The target is 2-amino-4-hydroxy-6-hydroxymethyldihydropteridine pyrophosphokinase from Prevotellaceae.

Target sequence: MAENKKLILSLGSNYNHEKNITEAISLLKKMFGKDDIVFSRQLWTNPIDIKSDKFLNCILFTHTSCGLDEVEKNMKELERICGRTKEEKKENIIKIDIDILQYGDLKLHDKDWARGYVKELMKECPF

Starting nanobody binder, numbered sequentially along its chain: EVQLVESGGGVVQPGGSLRLSCAASGFTFSSYVQYWYRQAAGIERELIASIFMSGPTNYVDSVKGRFTISRDNSENTMYLQMNSLRAEDTGLYYCAKREQIQDEGGINTDSIWYWGQGTLVTVSS

Here is the predicted structure of the unmutated complex.
Amino acid sequence: MAENKKLILSLGSNYNHEKNITEAISLLKKMFGKDDIVFSRQLWTNPIDIKSDKFLNCILFTHTSCGLDEVEKNMKELERICGRTKEEKKENIIKIDIDILQYGDLKLHDKDWARGYVKELMKECPF
Amino acid sequence: EVQLVESGGGVVQPGGSLRLSCAASGFTFSSYVQYWYRQAAGIERELIASIFMSGPTNYVDSVKGRFTISRDNSENTMYLQMNSLRAEDTGLYYCAKREQIQDEGGINTDSIWYWGQGTLVTVSS
Repeated sequence: MAENKKLILSLGSNYNHEKNITEAISLLKKMFGKDDIVFSRQLWTNPIDIKSDKFLNCILFTHTSCGLDEVEKNMKELERICGRTKEEKKENIIKIDIDILQYGDLKLHDKDWARGYVKELMKECPF
Repeated sequence: EVQLVESGGGVVQPGGSLRLSCAASGFTFSSYVQYWYRQAAGIERELIASIFMSGPTNYVDSVKGRFTISRDNSENTMYLQMNSLRAEDTGLYYCAKREQIQDEGGINTDSIWYWGQGTLVTVSS
């Protein structure tokens, strides 16, 4: 039987922020079960490395029995369903961006962990 | 009005057991993660266990295997069964819940933590 792993996701949007974050949260609740997901409060940040509107960010905390590769596939598919396209990325429009920050004991995206908004939102971690 | 009331603390010898309770009122208990924190003298409160709405649990390493968190949503009550108690488990034990606050634009921009008053556990030889 697959072991239940802690999962920490970062969500970000710089376009129609409330709508796109809310839609992504709705899909994530269907994927992981709405009664087993915790979301942090949402924080605004300035864009890094791109010219765009501000980002609205939040962090999701849950558990999964899926392997890391399956979680990665599911997050990319969710980004696609939420309408992320190559053309919009060229214009620095990010309707939703989902990064895996932690899977089990494995921390990913090391640079993101050093960012102030991640440190702030991780104060709400239920683990 | 949100209320969290801990009970079940007391004095116990090393190796003993205690069962703490947290009675909740003023909110939909089944919709929230519930937390146990503890605070030893001179130290900040530390999260020791949490239980998600449908039952998944998490523990810090220092209590894993010795403590068991549980919840009874029909009674609006959370429990902490503490076995194999050690002197370092001495402290004030709090239950907690978190509530998010929306701004005028509907964005969840802040969190409020609700705490009980705590129940004292003393493990003395």

All structures and outcomes here are computed predictions rather than laboratory measurements.

What happens to predicted affinity on changing the binder's serine 54 to asparagine and threonine 109 to isoleucine?

Result: Predicted affinity falls. Ser54 in CDR2 hydrogen bonds to target Asp36, while Thr109 in CDR3 only grazes target Arg41 and Gln42. The mutant cannot be placed reliably on the target. Asparagine may be too long to stand in for serine, but either change could be responsible. The starting sequence remains the working design.

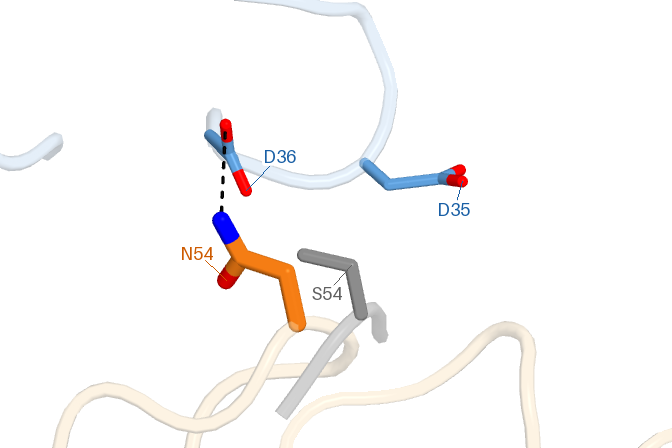
Serine 54 to asparagine beside target Asp35 and Asp36, with the old side chain gray, the new one orange and target residues blue. Each close-up shows one of several predicted models, with close polar atoms joined by dashes; a bond that most other predictions lack is treated as absent in the text.

Is predicted binding lower or higher after changing aspartate 110 to tyrosine?

Result: Lower. Binder Asp110 makes only marginal contact with target Arg41, and the mutant's position is uncertain. Losing a negative charge near the arginine might matter, but the contacts do not settle the cause.

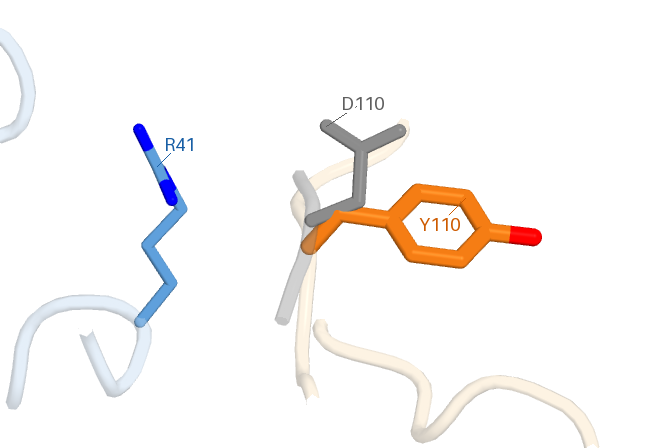
Aspartate 110 to tyrosine beside target Arg41.

What is the predicted effect on binding of changing asparagine 58 to valine and serine 111 to lysine?

Result: Decline, and a large one. Asn58 hydrogen bonds to target His63 and rests against target Phe127, while Ser111 hydrogen bonds to target Glu124. No dependable complex emerges. Valine's side chain cannot hydrogen bond, and lysine may be too long despite its complementary charge.

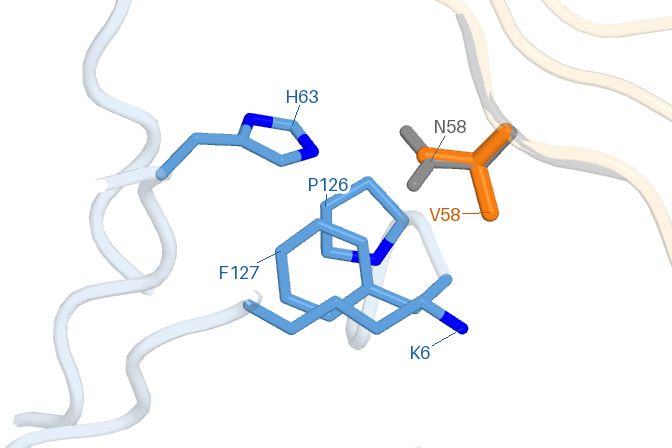
Asparagine 58 to valine, overlaid on the working design's pose, with target Lys6, His63, Pro126 and Phe127.

Consider asparagine 58 to glutamine with threonine 109 to serine. Does this raise, lower or preserve predicted binding?

Result: It lowers it sharply. Glutamine keeps the amide but carries it farther out, which may spoil the hydrogen bond to target His63. Thr109 hardly meets the target, making position 58 the likelier cause, though the changes are not separated and the new contacts are uncertain.

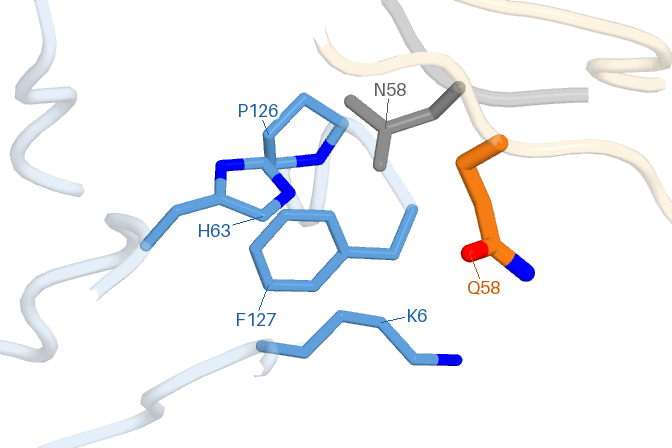
Asparagine 58 to glutamine near target Lys6, His63, Pro126 and Phe127.

After changing serine 50 to tyrosine and glutamine 100 to methionine, how does the mutant compare with the working design?

Result: It is predicted to bind far worse. Both original residues hydrogen bond to the target's backbone, Ser50 at Pro126 and Gln100 at Phe39 and Ser40. The mutant has no convincing placement, perhaps because tyrosine is too bulky or because methionine cannot replace the amide's bonds.

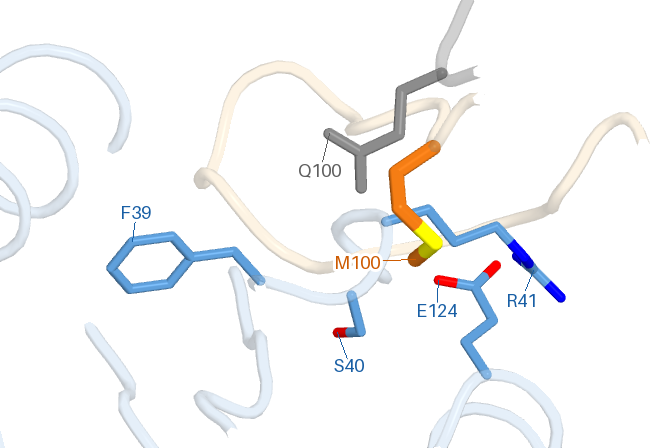
Glutamine 100 to methionine, overlaid on the working design's pose, with target Phe39, Ser40, Arg41 and Glu124.

How does predicted affinity respond to changing glycine 105 to isoleucine?

Result: Predicted affinity falls. Gly105 just brushes target Glu18, which explains little, and the mutant's contacts are unresolved. CDR3 may need glycine's small size or backbone freedom here.

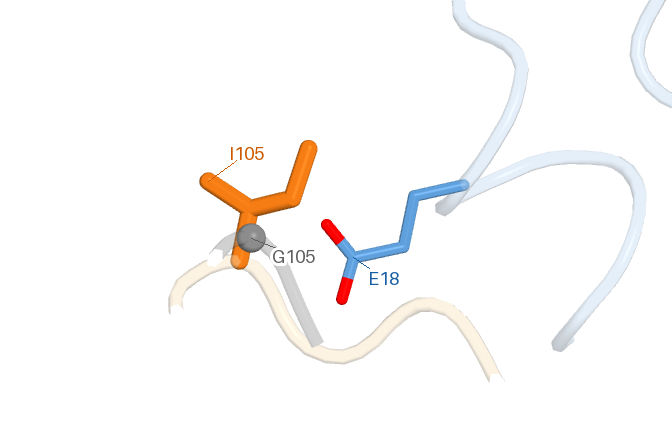
Glycine 105 to isoleucine beside target Glu18.

Is modelled binding lower or higher after changing phenylalanine 52 to histidine and isoleucine 107 to tyrosine?

Result: Much lower. Phe52 nestles among target Asp36, Val38, His63, Pro126 and Phe127, while Ile107 lies against target Glu18, Gln42 and Leu56. The mutant yields no trustworthy complex. A more polar ring at 52 or a larger side chain at 107 could disrupt these patches.

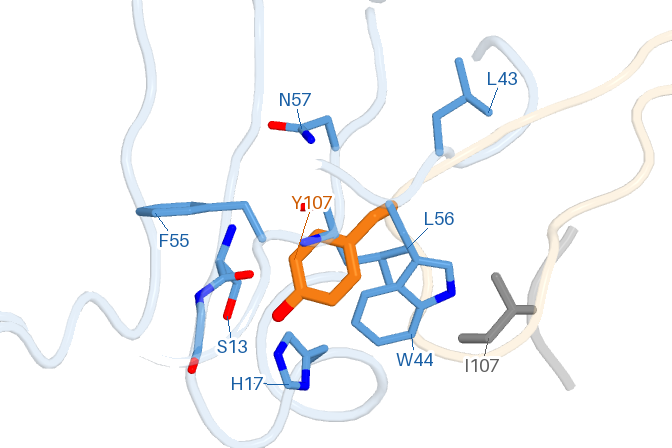
Isoleucine 107 to tyrosine, overlaid on the working design's pose, with target residues including His17, Trp44, Phe55 and Leu56.

What verdict describes the predicted effect on binding of changing proline 56 to serine?

Result: Improvement, by a wide margin. Pro56 in CDR2 only skims target Asp36 and His63, whereas Ser56 hydrogen bonds to Asp36. Binder Ser54 also gains packing against that aspartate. Serine offers a hydrogen bond donor that proline lacks, and its freer backbone may help the loop settle. This mutant becomes the working design.

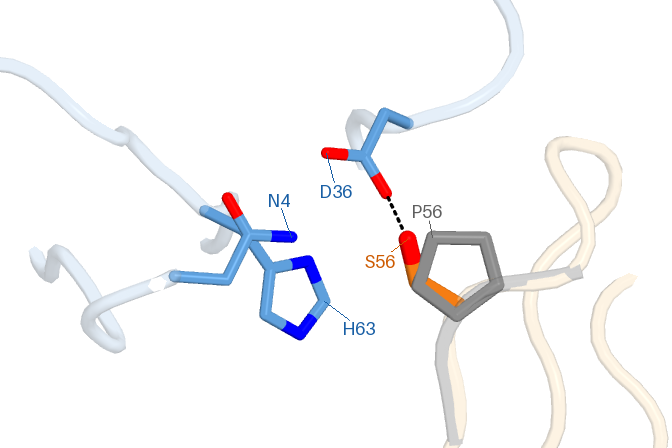
Proline 56 to serine near target Asn4, Asp36 and His63.

Consider asparagine 58 to aspartate with glutamine 102 to tryptophan. Is predicted binding raised, lowered or preserved?

Result: It is raised. Asp58 keeps the hydrogen bond to target His63 and the contact with Phe127, and adds packing against His63. It retains asparagine's size, and its charge may suit nearby target Lys6. In CDR3, Gln102 has no consistent contact, while Trp102 lightly touches target Gln42. Binder Asn108 also gains packing against target Arg41 and Gln42. Neither change can be credited alone, and both enter the working design.

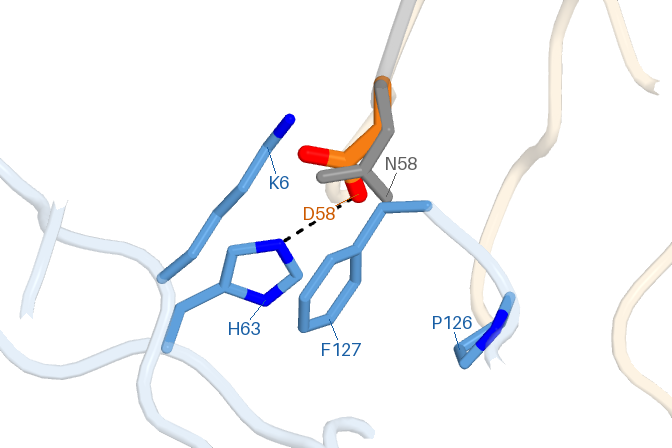
Asparagine 58 to aspartate near target Lys6, His63, Pro126 and Phe127.

After changing tyrosine 35 to methionine and methionine 53 to arginine, how does the binder compare with the working design?

Result: It is predicted to bind better. Binder Met35 in CDR1 rests against target Pro126, as the tyrosine does. Arg53 keeps methionine's packing and backbone hydrogen bond with target Asp35 and adds a salt bridge to it. That charge pairing is a plausible source of the gain, though it is not tested alone. Both changes are carried forward.

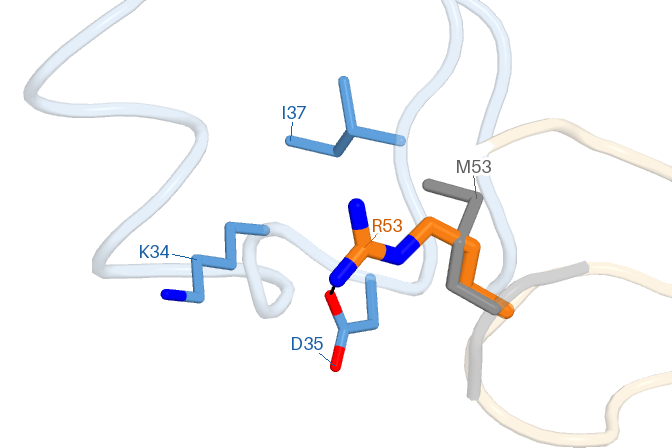
Methionine 53 to arginine near target Lys34, Asp35 and Ile37.

What happens to predicted affinity on changing serine 54 to threonine and glycine 106 to proline?

Result: Predicted affinity falls steeply. Thr54 still hydrogen bonds to target Asp36 but loses serine's backbone bond to Asp35, and Pro106 loses glycine's faint contact with target Glu18. The binder shifts, giving up Arg53's backbone bond to target Asp35, Asp58's packing against target His63 and Gln100's bond to target Phe39. Threonine's branching or proline's rigidity may distort a loop, with effects across the interface. Neither change is kept.

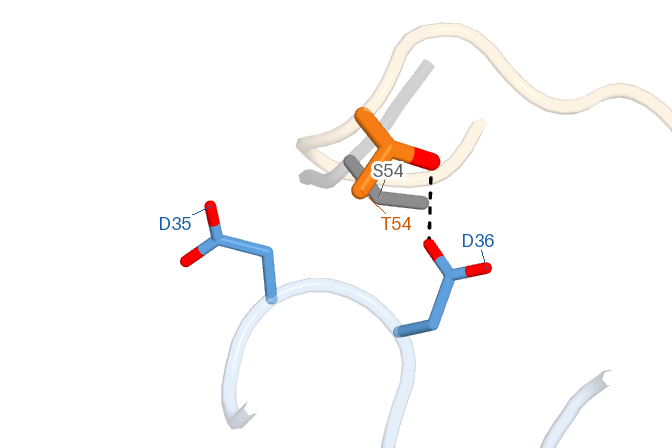
Serine 54 to threonine beside target Asp35 and Asp36.

Is predicted binding lower or higher after changing phenylalanine 52 to tyrosine?

Result: Far lower. With just an added hydroxyl, the binder no longer has a reliable placement. The site formed by target Asp36, Val38, His63, Pro126 and Phe127 probably lacks room for that group or a suitably placed partner for it.

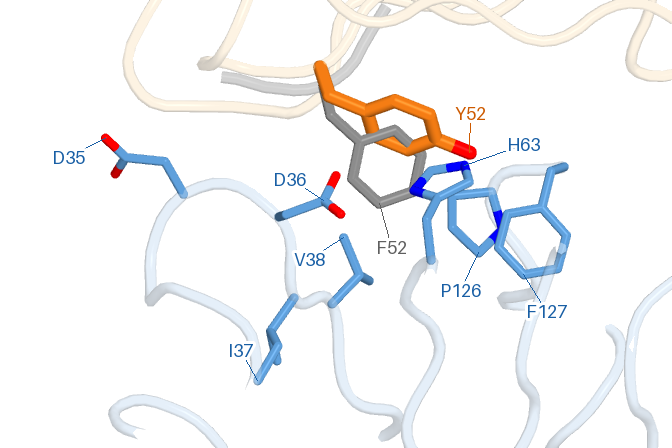
Phenylalanine 52 to tyrosine, overlaid on the working design's pose, with target residues including Asp36, Val38, His63, Pro126 and Phe127.

What is the expected effect on binding of changing phenylalanine 52 to threonine?

Result: Decline, and a severe one. The new contacts are uncertain, but threonine is probably too small to span target Val38, His63, Pro126 and Phe127 as the ring does. Together with the tyrosine mutant, this suggests that both size and nonpolar character matter.

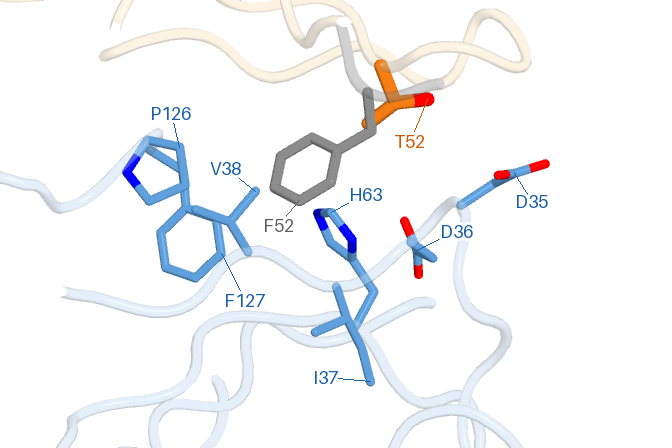
Phenylalanine 52 to threonine, overlaid on the working design's pose, with target residues including Asp36, Val38, His63, Pro126 and Phe127.

Consider methionine 35 to leucine with serine 111 to arginine. Does this raise, lower or preserve computed binding?

Result: It lowers it greatly. Met35 contacts target Pro126 and Ser111 hydrogen bonds to target Glu124, but the mutant gives no credible complex. Arginine, like lysine earlier, may be too large for position 111, although leucine's branched shape could also be at fault.

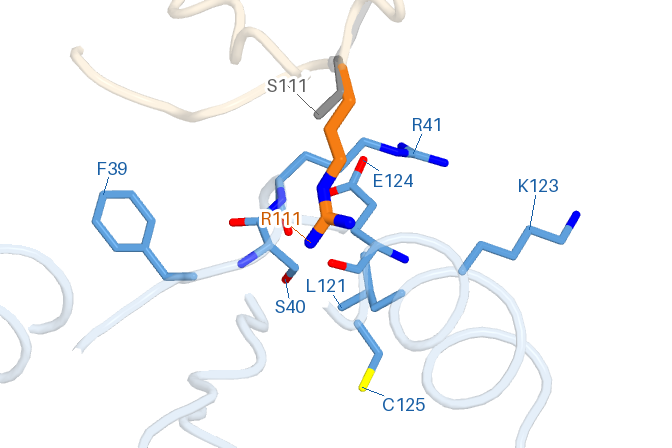
Serine 111 to arginine, overlaid on the working design's pose, with target residues including Phe39, Arg41, Lys123 and Glu124.

After changing serine 54 to leucine and isoleucine 107 to leucine, how does the mutant compare with the working design?

Result: It is predicted to bind much worse. Leu54 lacks the hydroxyl that bonds to target Asp36, and moving the branch at 107 may spoil the fit against target Glu18, Gln42 and Leu56. The mutant's placement is uncertain, and the two effects cannot be separated.

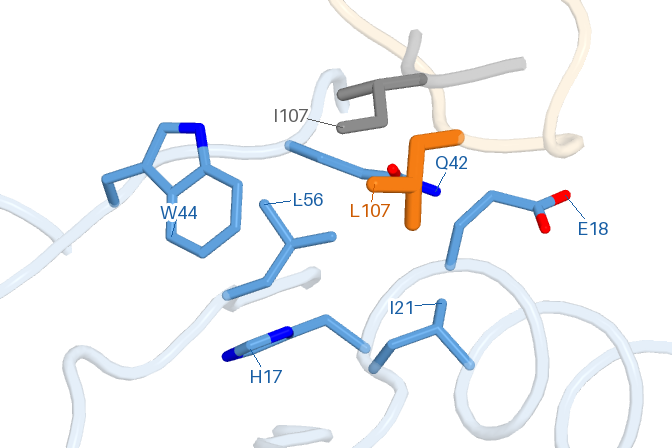
Isoleucine 107 to leucine, overlaid on the working design's pose, with target residues including Glu18, Gln42, Trp44 and Leu56.

The best design overall combines tyrosine 35 to methionine, methionine 53 to arginine, proline 56 to serine, asparagine 58 to aspartate and glutamine 102 to tryptophan. It is predicted to bind far better than the start, with a confidently modelled interface.

Final sequence: EVQLVESGGGVVQPGGSLRLSCAASGFTFSSYVQMWYRQAAGIERELIASIFRSGSTDYVDSVKGRFTISRDNSENTMYLQMNSLRAEDTGLYYCAKREQIWDEGGINTDSIWYWGQGTLVTVSS

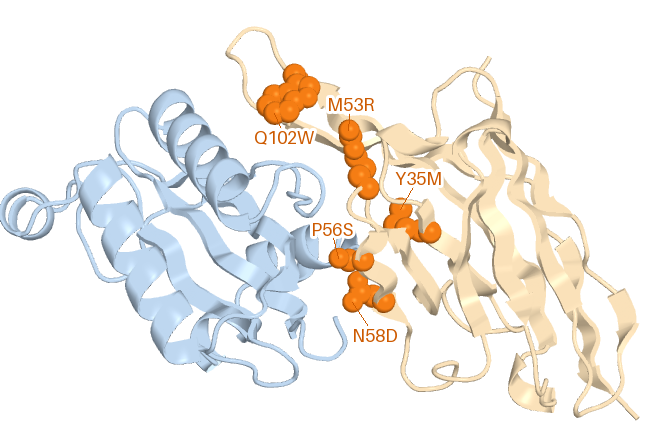
The final complex, with the target pale blue, the binder pale orange and side chains that differ from the start as orange spheres.

Against this target, the predictions favor a CDR2 with a nonpolar ring, Phe52, flanked by polar side chains. Small hydroxyl groups at 54 and 56 bond to target Asp36, and another at 50 reaches the backbone of target Pro126. Positively charged Arg53 pairs with target Asp35, and short Asp58 meets target His63. In CDR1, Val33 and Met35 supply nonpolar contacts with target Val38 and Pro126.

In CDR3, the favored design keeps Arg98 and Ser111 bonded to target Glu124, Arg98 and Gln100 bonded to the backbone of target Phe39, and Asn108 bonded to target Gln42. Hydrophobic bulk comes from Trp102, which lies against target Phe39 in the final model, and from Ile107 beside target Leu56.

The predictions argue most clearly against replacing Phe52, and also against isoleucine at 105 and tyrosine at 110. On the weaker evidence of paired changes, they disfavor larger side chains at 50, 54 and 111, valine or glutamine at 58, methionine at 100, proline at 106 and replacements for Ile107.